# Recognising an acidic surface on a colicin

This site on a colicin from Pseudomonadota mixes carboxylates with aromatic and small nonpolar side chains, spread over helices, a strand and neighbouring loops. The chemical problem is to cover the nonpolar parts while giving partners to any acids that lose their surrounding water. The binder is an antibody Fv with a heavy and a light chain.

Target sequence, possibly a single domain: MRTLPDWLVLCVWHALIGEIYPAIRAIALSLSDDRKLFICYYLDRHPKEFDWDSLEVVATNISASIGKEKISYIDIECKFSMGPIGSLDCFGGFAYCRRQYDLWAQMRQMKLSLKSPAECEYRFCRLLQRNQPAP

Starting antibody: VH: QVQLVQSGSEVKKPGASVTVSCKASGYTFTVRIIHWVRQAPGQGLEWIGWIIINIGNTNYGQKFEDRVSMTRETSISTAYMELRSLRSDDTAVYYCLTYKYSSSIRHSYWGQGTLVTVSS VL: DIQMTQSPSTLSASVGDRVTITCRASQTVYDRLAWYQQKPGKAPNILIYKANNLINGVPARFSGGGSGTEFTLTISGLQPDDFATYYCQQFVGFPYTFGQGTKVEIK

Folding the sequences together gives this model.
Amino acid sequence: MRTLPDWLVLCVWHALIGEIYPAIRAIALSLSDDRKLFICYYLDRHPKEFDWDSLEVVATNISASIGKEKISYIDIECKFSMGPIGSLDCFGGFAYCRRQYDLWAQMRQMKLSLKSPAECEYRFCRLLQRNQPAP
Amino acid sequence: QVQLVQSGSEVKKPGASVTVSCKASGYTFTVRIIHWVRQAPGQGLEWIGWIIINIGNTNYGQKFEDRVSMTRETSISTAYMELRSLRSDDTAVYYCLTYKYSSSIRHSYWGQGTLVTVSS
Amino acid sequence: DIQMTQSPSTLSASVGDRVTITCRASQTVYDRLAWYQQKPGKAPNILIYKANNLINGVPARFSGGGSGTEFTLTISGLQPDDFATYYCQQFVGFPYTFGQGTKVEIK
């Protein structure tokens, strides 16, 4: 059972106001016993400098809102992933999830065998790249 | 390339205020944070605070919290730091800086510095 | 606030020497430590990010080590351009704090 403290979720949500953009599929958090906060962006395209800089802004705002007694430091990560959100590692839980579309229905229509997360991610990435608007 | 250009040196009397400007170019100003640091003559570096340019949120070191204000004007890509109630020990070079990621490494880019001299 | 203490305060060395600067933190800063170089009249330049990650464009003779509360900056084969003041900085929490500096001088 993954439960994030209410104070953390509220702080993160406040920091995300005005910071969510379309490429973000999900935002996962973990808070360790020694109060290390980890924030991961799951993106529908490969991470760019913009994504790291944007997450740095969010992390900085969180760090300023929360005293050192609750969060000792923040690590950030940006990852490309195209698998279903339900198959993503949420660490301690999601703070944000973009609306999913039916990946499995698309894979069944194409008669794809889904034997592993890596195989699913490969096939799904090719589908989404065809339908993604130009940057 | 990332470039931060600061306003010129200032001489102030105790009790006055000073505002240092920091004009950014070579990157998207609104997606970054501007940090301010000072260096007293012959001494080390001291962190003052930061401003998140997009939303205007600030965080100040406790030492400065009641005397400093950080603002920005996005239309001219410029950040400002005001320090009030100046004392002689506020004499220092004041720097603005920003960070930028490249290949998961966080680089720093600094302004040229602004000397503020507080003398009676 | 996290206090950062550098040693030595001044270091005399010759071109070609290996020099080591130590930085101690009053509490753990994990790997959240950066090293900066500053020449007179200029702003600092970052050399090392997260204790041991060399910034792009910084000469390979610079290296960083340590974690937690004890960190080192090493210059292998000192060059004329390396005579400067060096600062460590923790970025684990606000306010970010710097060491008092280590001046590397020509012997």

All structures and outcomes here are computed predictions, and none comes from a binding experiment. Numbering runs sequentially along each chain rather than following an antibody scheme. Antibody residues are marked heavy or light, and unmarked residues belong to the target.

In the starting model, heavy Arg32, Lys100 and Arg106 form salt bridges with the helical acids Asp53, Glu49 and Glu56, respectively. Heavy Ile33, Trp50 and Ile52 together cover the stretch from Val57 to Ala64, while the light chain meets Tyr73 and the adjoining strand. Each variant is compared with the parent sequence, meaning the best design up to that point.

## Heavy CDR1 and CDR3 at the acidic helix

Heavy Arg32→His, in CDR1, ranks far higher than the starting design. Arginine both packs against Asp53 and pairs with its charge, whereas histidine keeps only the packing. Asp53 gains a salt bridge from heavy Lys100 and contact with heavy Tyr101, and light Phe94 reaches Ala64. The compact ring may leave neighbouring residues more room to settle around the acid. This variant becomes the parent sequence.

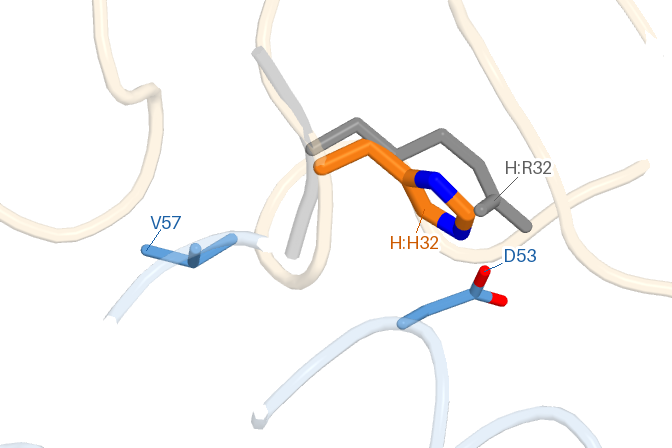
Heavy Arg32→His beside Asp53 and Val57, with the old side chain in gray, the new one in orange and target residues in blue. Here and below, any dashes link polar atoms that lie close in one sampled model; only those that persist from model to model count as bonds in the text.

With heavy Ser102→Tyr, in CDR3, predicted affinity decreases sharply. The serine only grazes Glu49, and the variant yields no reliable bound structure. A large ring may not fit here, although no dependable contacts are available to confirm that. Serine stays.

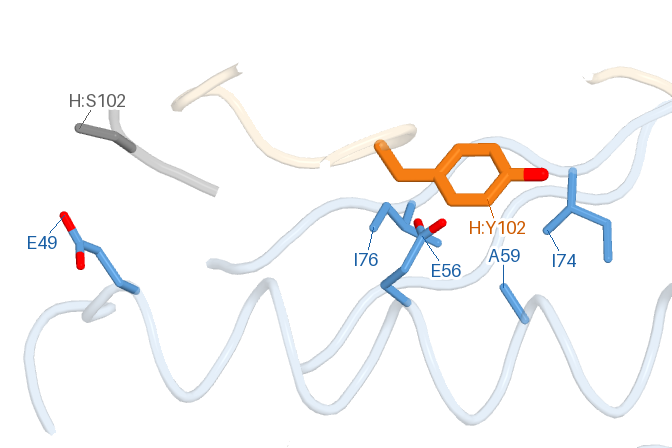
Heavy Ser102→Tyr laid onto the parent's pose, near Glu49, Glu56, Ala59, Ile74 and Ile76.

Heavy Ser104→Pro, in the same loop, is predicted to be very harmful. Serine makes only glancing contact with Trp52, yet with proline the complex cannot be modelled with confidence. Proline removes a hydroxyl and restricts the backbone, either of which could disturb the loop. The mutation is dropped.

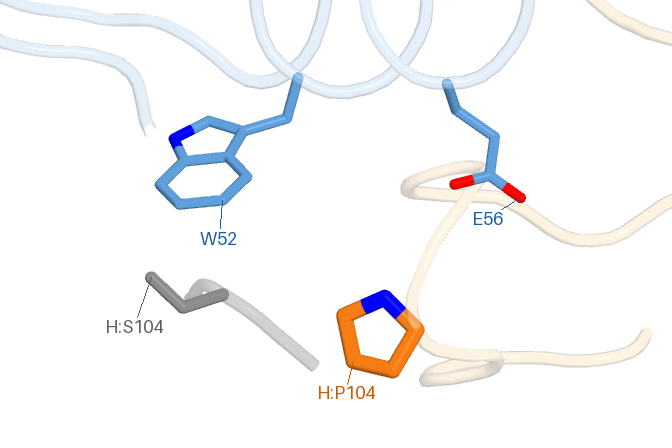
Heavy Ser104→Pro superimposed on the parent's pose, with Trp52 and Glu56.

Heavy His32→Tyr ranks far lower than the parent sequence. Histidine rests against Asp53, but the tyrosine variant has no convincing placement on the target. Since histidine outranks both arginine and tyrosine, the position appears to prefer a shorter side chain, and histidine is retained.

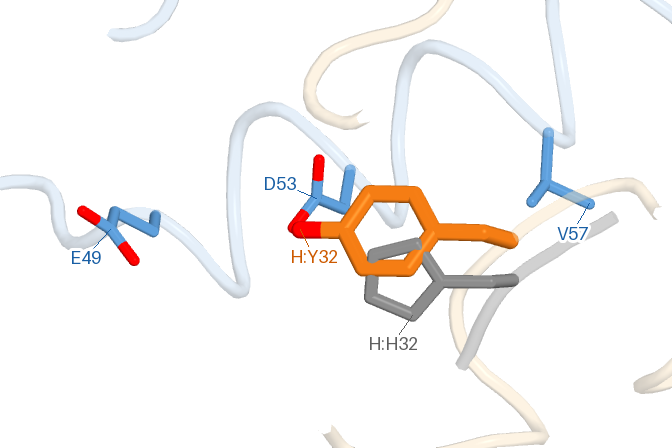
Heavy His32→Tyr placed on the parent's pose, among Glu49, Asp53 and Val57.

The modelled interface deteriorates severely with heavy Ser104→Leu. Leucine could in principle build on serine's faint contact with Trp52, but the binding arrangement becomes uncertain. Both leucine and proline replace a small polar residue with a nonpolar one, suggesting that serine's size or hydroxyl matters to the loop. It remains in place.

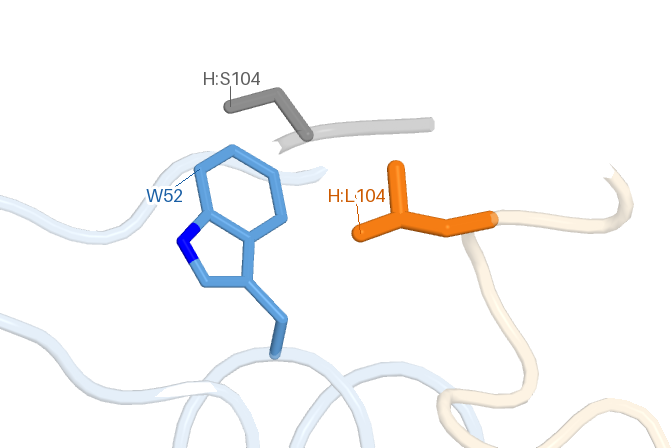
Heavy Ser104→Leu overlaid on the parent's pose, next to Trp52.

Heavy Lys100→Arg, also in CDR3, brings a large decrease in predicted affinity. Lysine bridges Glu49 and Asp53, while the arginine variant lacks a trustworthy pose. The charge is conserved, so the likely difficulty is shape: a broad, flat guanidinium group may not fit where a compact ammonium group does. Lysine is kept.

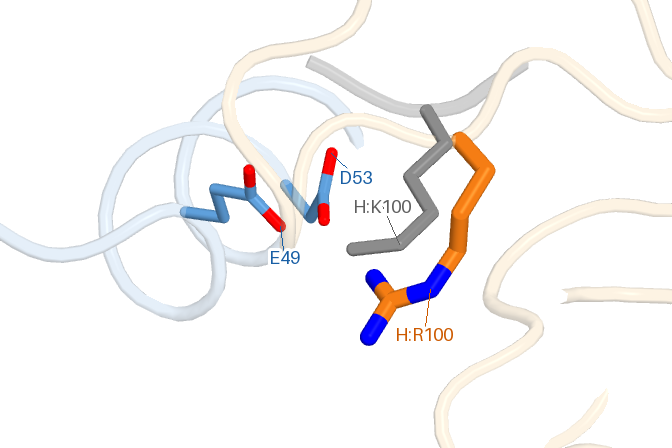
Heavy Lys100→Arg laid onto the parent's pose, with Glu49 and Asp53.

Heavy Arg106→Gly ranks lower and is set aside. The CDR3 arginine forms a salt bridge with Glu56, whereas glycine makes no lasting target contact, and heavy Tyr101 also loses its hydrogen bond to that acid. Heavy Val31 gains contact with Asp53, and light Tyr30 and Arg32 gain hydrogen bonds to Ser72 and Tyr73, respectively. These apparently do not compensate for depriving Glu56 of its partners.

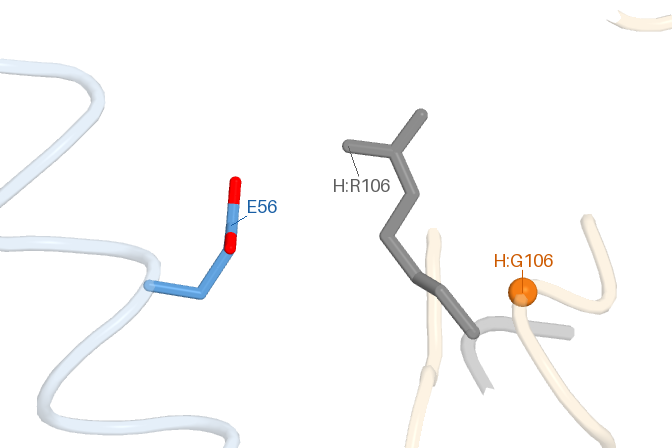
Heavy Arg106→Gly opposite Glu56.

Heavy Ile33→Val, in CDR1, is predicted to be harmless, with no clear benefit. Isoleucine spans Val57 and Thr60, while the shorter valine reaches only Val57, and heavy Val31 picks up Asp53. This nonpolar contact seems to tolerate a little trimming. The parent sequence keeps isoleucine.

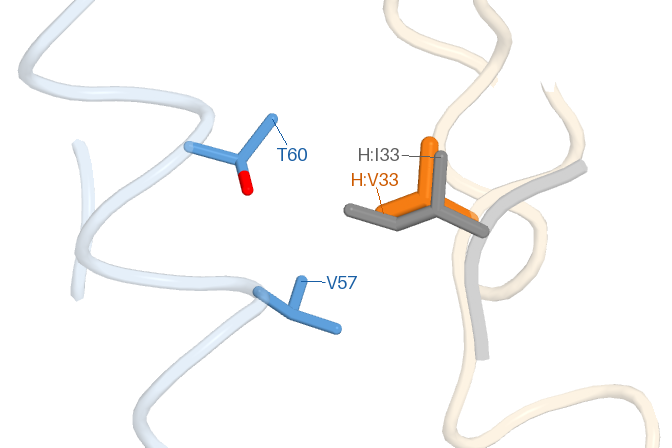
Heavy Ile33→Val facing Val57 and Thr60.

Predicted affinity increases with heavy Ser103→Gly, which is carried forward. The CDR3 serine has no persistent target contact, and glycine just brushes Glu49. In CDR2, heavy Asn54 gains a hydrogen bond to Glu19 in a target loop. The direct contact explains little, but glycine's backbone freedom may help CDR3 settle against the helix.

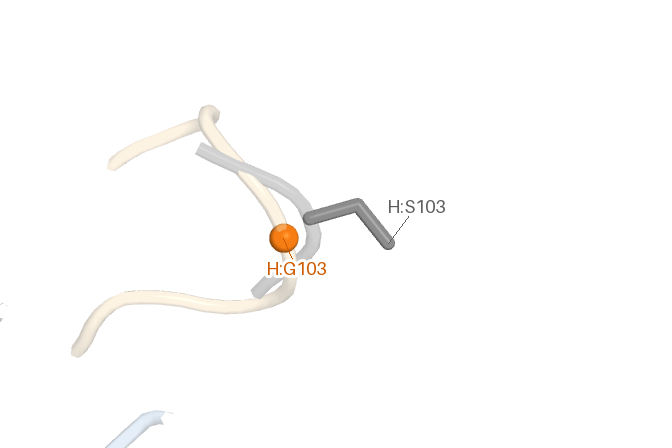
Heavy Ser103→Gly, with no target residue close enough to be drawn.

## The strand edge and the helix flanks

Light Arg32→Ser, in CDR1, is predicted to be harmful. Arginine packs against Tyr73, donates a hydrogen bond to the Ile74 backbone and forms a salt bridge with Asp75. Serine retains only a trace of the Tyr73 contact. Light Tyr30 and Asp31 form new hydrogen bonds to Ser72 and Tyr73, respectively, but these seem a poor substitute for a long cation that reaches the strand. Arginine stays.

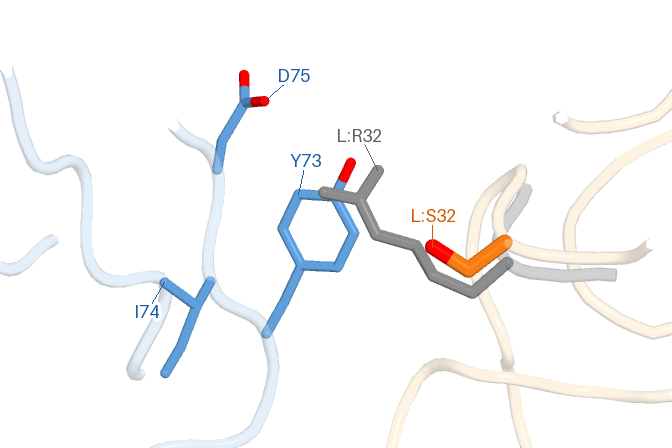
Light Arg32→Ser alongside Tyr73, Ile74 and Asp75.

Heavy Trp50→Asn, in CDR2, ranks about level with the parent sequence and is not adopted. The indole covers Thr60 and Ala64, while asparagine scarcely reaches Thr60. Elsewhere, heavy Tyr101 shifts its packing from Ile76 to Glu49, the heavy Gly103 backbone hydrogen-bonds to Glu49, and heavy Lys100 releases Asp53. Either these adjustments offset the lost packing, or the ring contributes less than its size suggests.

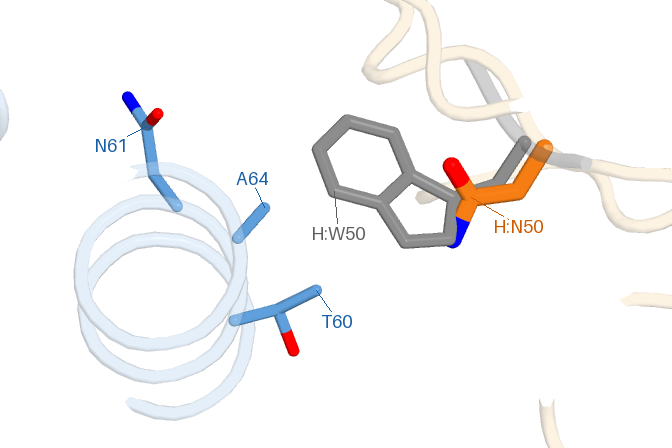
Heavy Trp50→Asn near Thr60, Asn61 and Ala64.

With heavy Val31→Lys, in CDR1, the modelled interface deteriorates. Valine packs against Phe50 and Asp53, whereas lysine keeps only Phe50 and forms no salt bridge. Some contacts appear elsewhere, but heavy Asn54 loses its hydrogen bonds to Glu19 and the Gly18 backbone. An unpaired charge probably suits this aromatic neighbour less well than valine, which is retained.

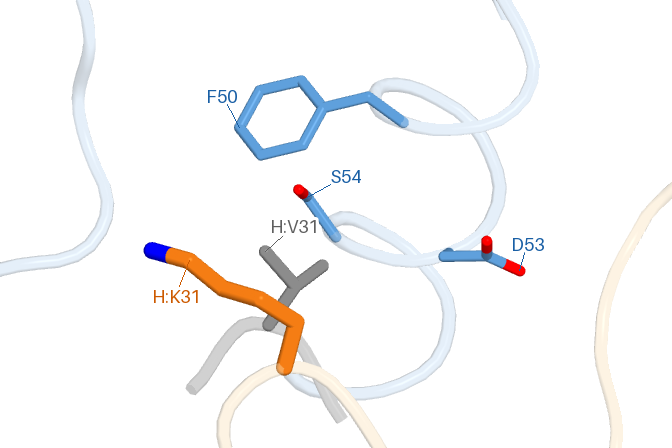
Heavy Val31→Lys with Phe50, Asp53 and Ser54.

Heavy Asn57→Leu leaves predicted affinity essentially unchanged. Both residues make only marginal contact with Asn61 from CDR2. Heavy Ser104 gains packing against Trp52, while heavy Asn54 loses its bonds to Gly18 and Glu19, and light Phe94 leaves Ala64. Neither the position nor those loop bonds appears decisive, and the parent sequence stands.

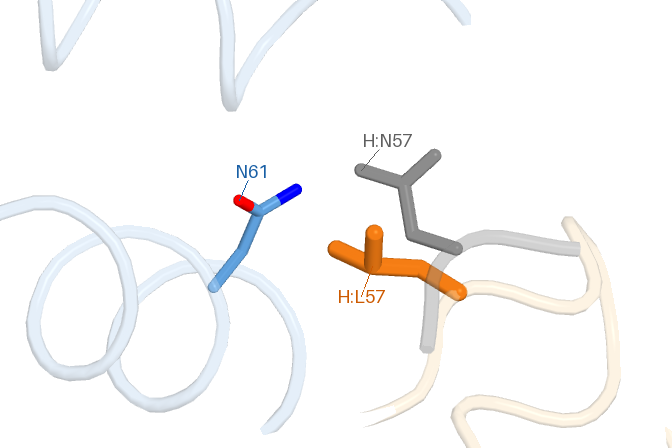
Heavy Asn57→Leu beside Asn61.

Light Arg32→Tyr ranks lower, so arginine again remains. Tyrosine preserves the packing on Tyr73 and hydrogen-bonds to Asp75, but gives up the salt bridge and the bond to the Ile74 backbone. Serine at this position loses the same interactions, which suggests that arginine's charge and backbone bonding matter beyond simply covering Tyr73.

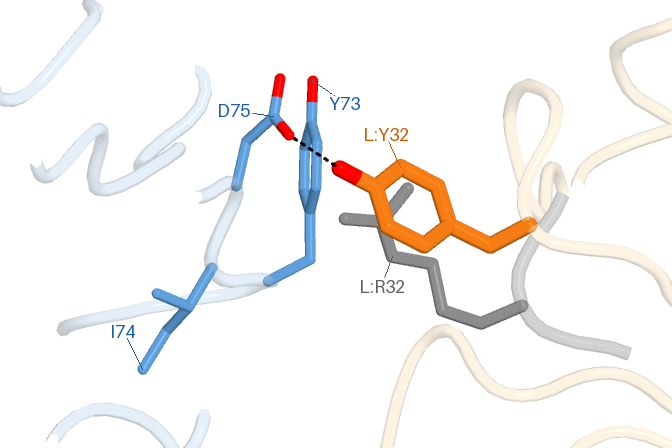
Light Arg32→Tyr against Tyr73, Ile74 and Asp75.

## Along heavy CDR3

Heavy Tyr101→Gln is predicted to be harmless, though no improvement, and is not taken up. Tyrosine packs against Trp52, Asp53, Glu56 and Ile76, and hydrogen-bonds to Glu56. Glutamine packs against Glu49 and Trp52, and both residues bond to Asp53 through their backbone. Heavy Arg106 moves from Glu56 to Asp53, which heavy Lys100 releases, and the heavy Gly103 backbone bonds to Glu49. The loop seems able to redistribute its partners among the acids, so a free Glu56 is not always costly.

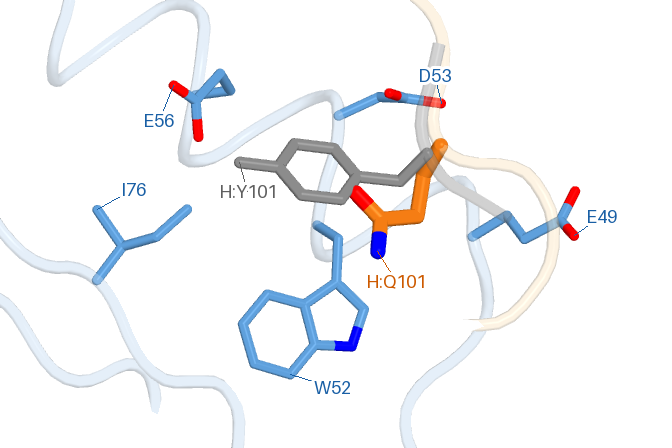
Heavy Tyr101→Gln among Glu49, Trp52, Asp53, Glu56 and Ile76.

The modelled interface improves with heavy Ser108→Ala, and the mutation is kept. Neither residue makes steady contact with the target, so the effect is presumably indirect, perhaps through the base of CDR3. Heavy Tyr101 exchanges Ile76 for Glu49, the heavy Gly103 backbone bonds to Glu49, and light Phe94 gains Ser63. The links from heavy Lys100 to Asp53 and heavy Asn54 to Glu19 disappear. Similar shifts occur in neutral variants, so the contacts do not fully explain the gain.

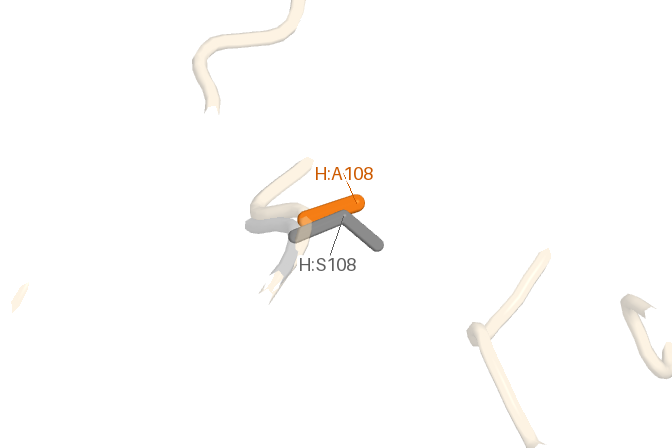
Heavy Ser108→Ala, with no target residue near enough to be shown.

## The assembled interface

The best design combines heavy Arg32→His, Ser103→Gly and Ser108→Ala. It ranks far higher than the starting antibody, and its interface is predicted with confidence.

Final sequence: VH: QVQLVQSGSEVKKPGASVTVSCKASGYTFTVHIIHWVRQAPGQGLEWIGWIIINIGNTNYGQKFEDRVSMTRETSISTAYMELRSLRSDDTAVYYCLTYKYSGSIRHAYWGQGTLVTVSS VL: DIQMTQSPSTLSASVGDRVTITCRASQTVYDRLAWYQQKPGKAPNILIYKANNLINGVPARFSGGGSGTEFTLTISGLQPDDFATYYCQQFVGFPYTFGQGTKVEIK

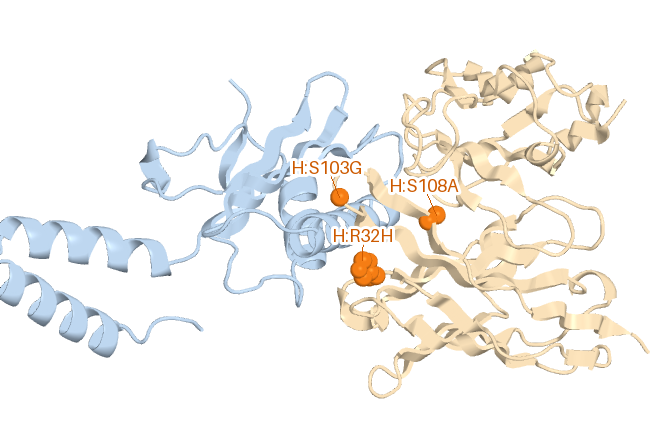
The whole final complex, with the target in pale blue, the antibody in pale orange and side chains that differ from the start as orange spheres.

The predictions favour specific positive charges in specific places: heavy Lys100 at Glu49, heavy Arg106 at Glu56, and light Arg32 reaching across Tyr73 to Ile74 and Asp75. Asp53 is better served by the compact heavy His32 than by arginine or tyrosine, and it also bonds to the backbone of heavy residue 101.

Heavy CDR3 is predicted to do best with small residues: serine at 102 and 104, glycine at 103 and alanine at 108. Valine suits heavy position 31 beside Phe50. Heavy Ile33, Trp50 and Ile52, with light Phe94, cover the helix from Val57 to Ala64, although heavy positions 33, 50, 57 and 101 each tolerate the substitution tried.

The models argue against bulk at heavy 102, proline or leucine at heavy 104, lysine at heavy 31 and arginine at heavy 100. They also disfavour removing the arginines at heavy 106 and light 32. On this acidic surface, they reward a positive charge only where its shape and reach suit the site.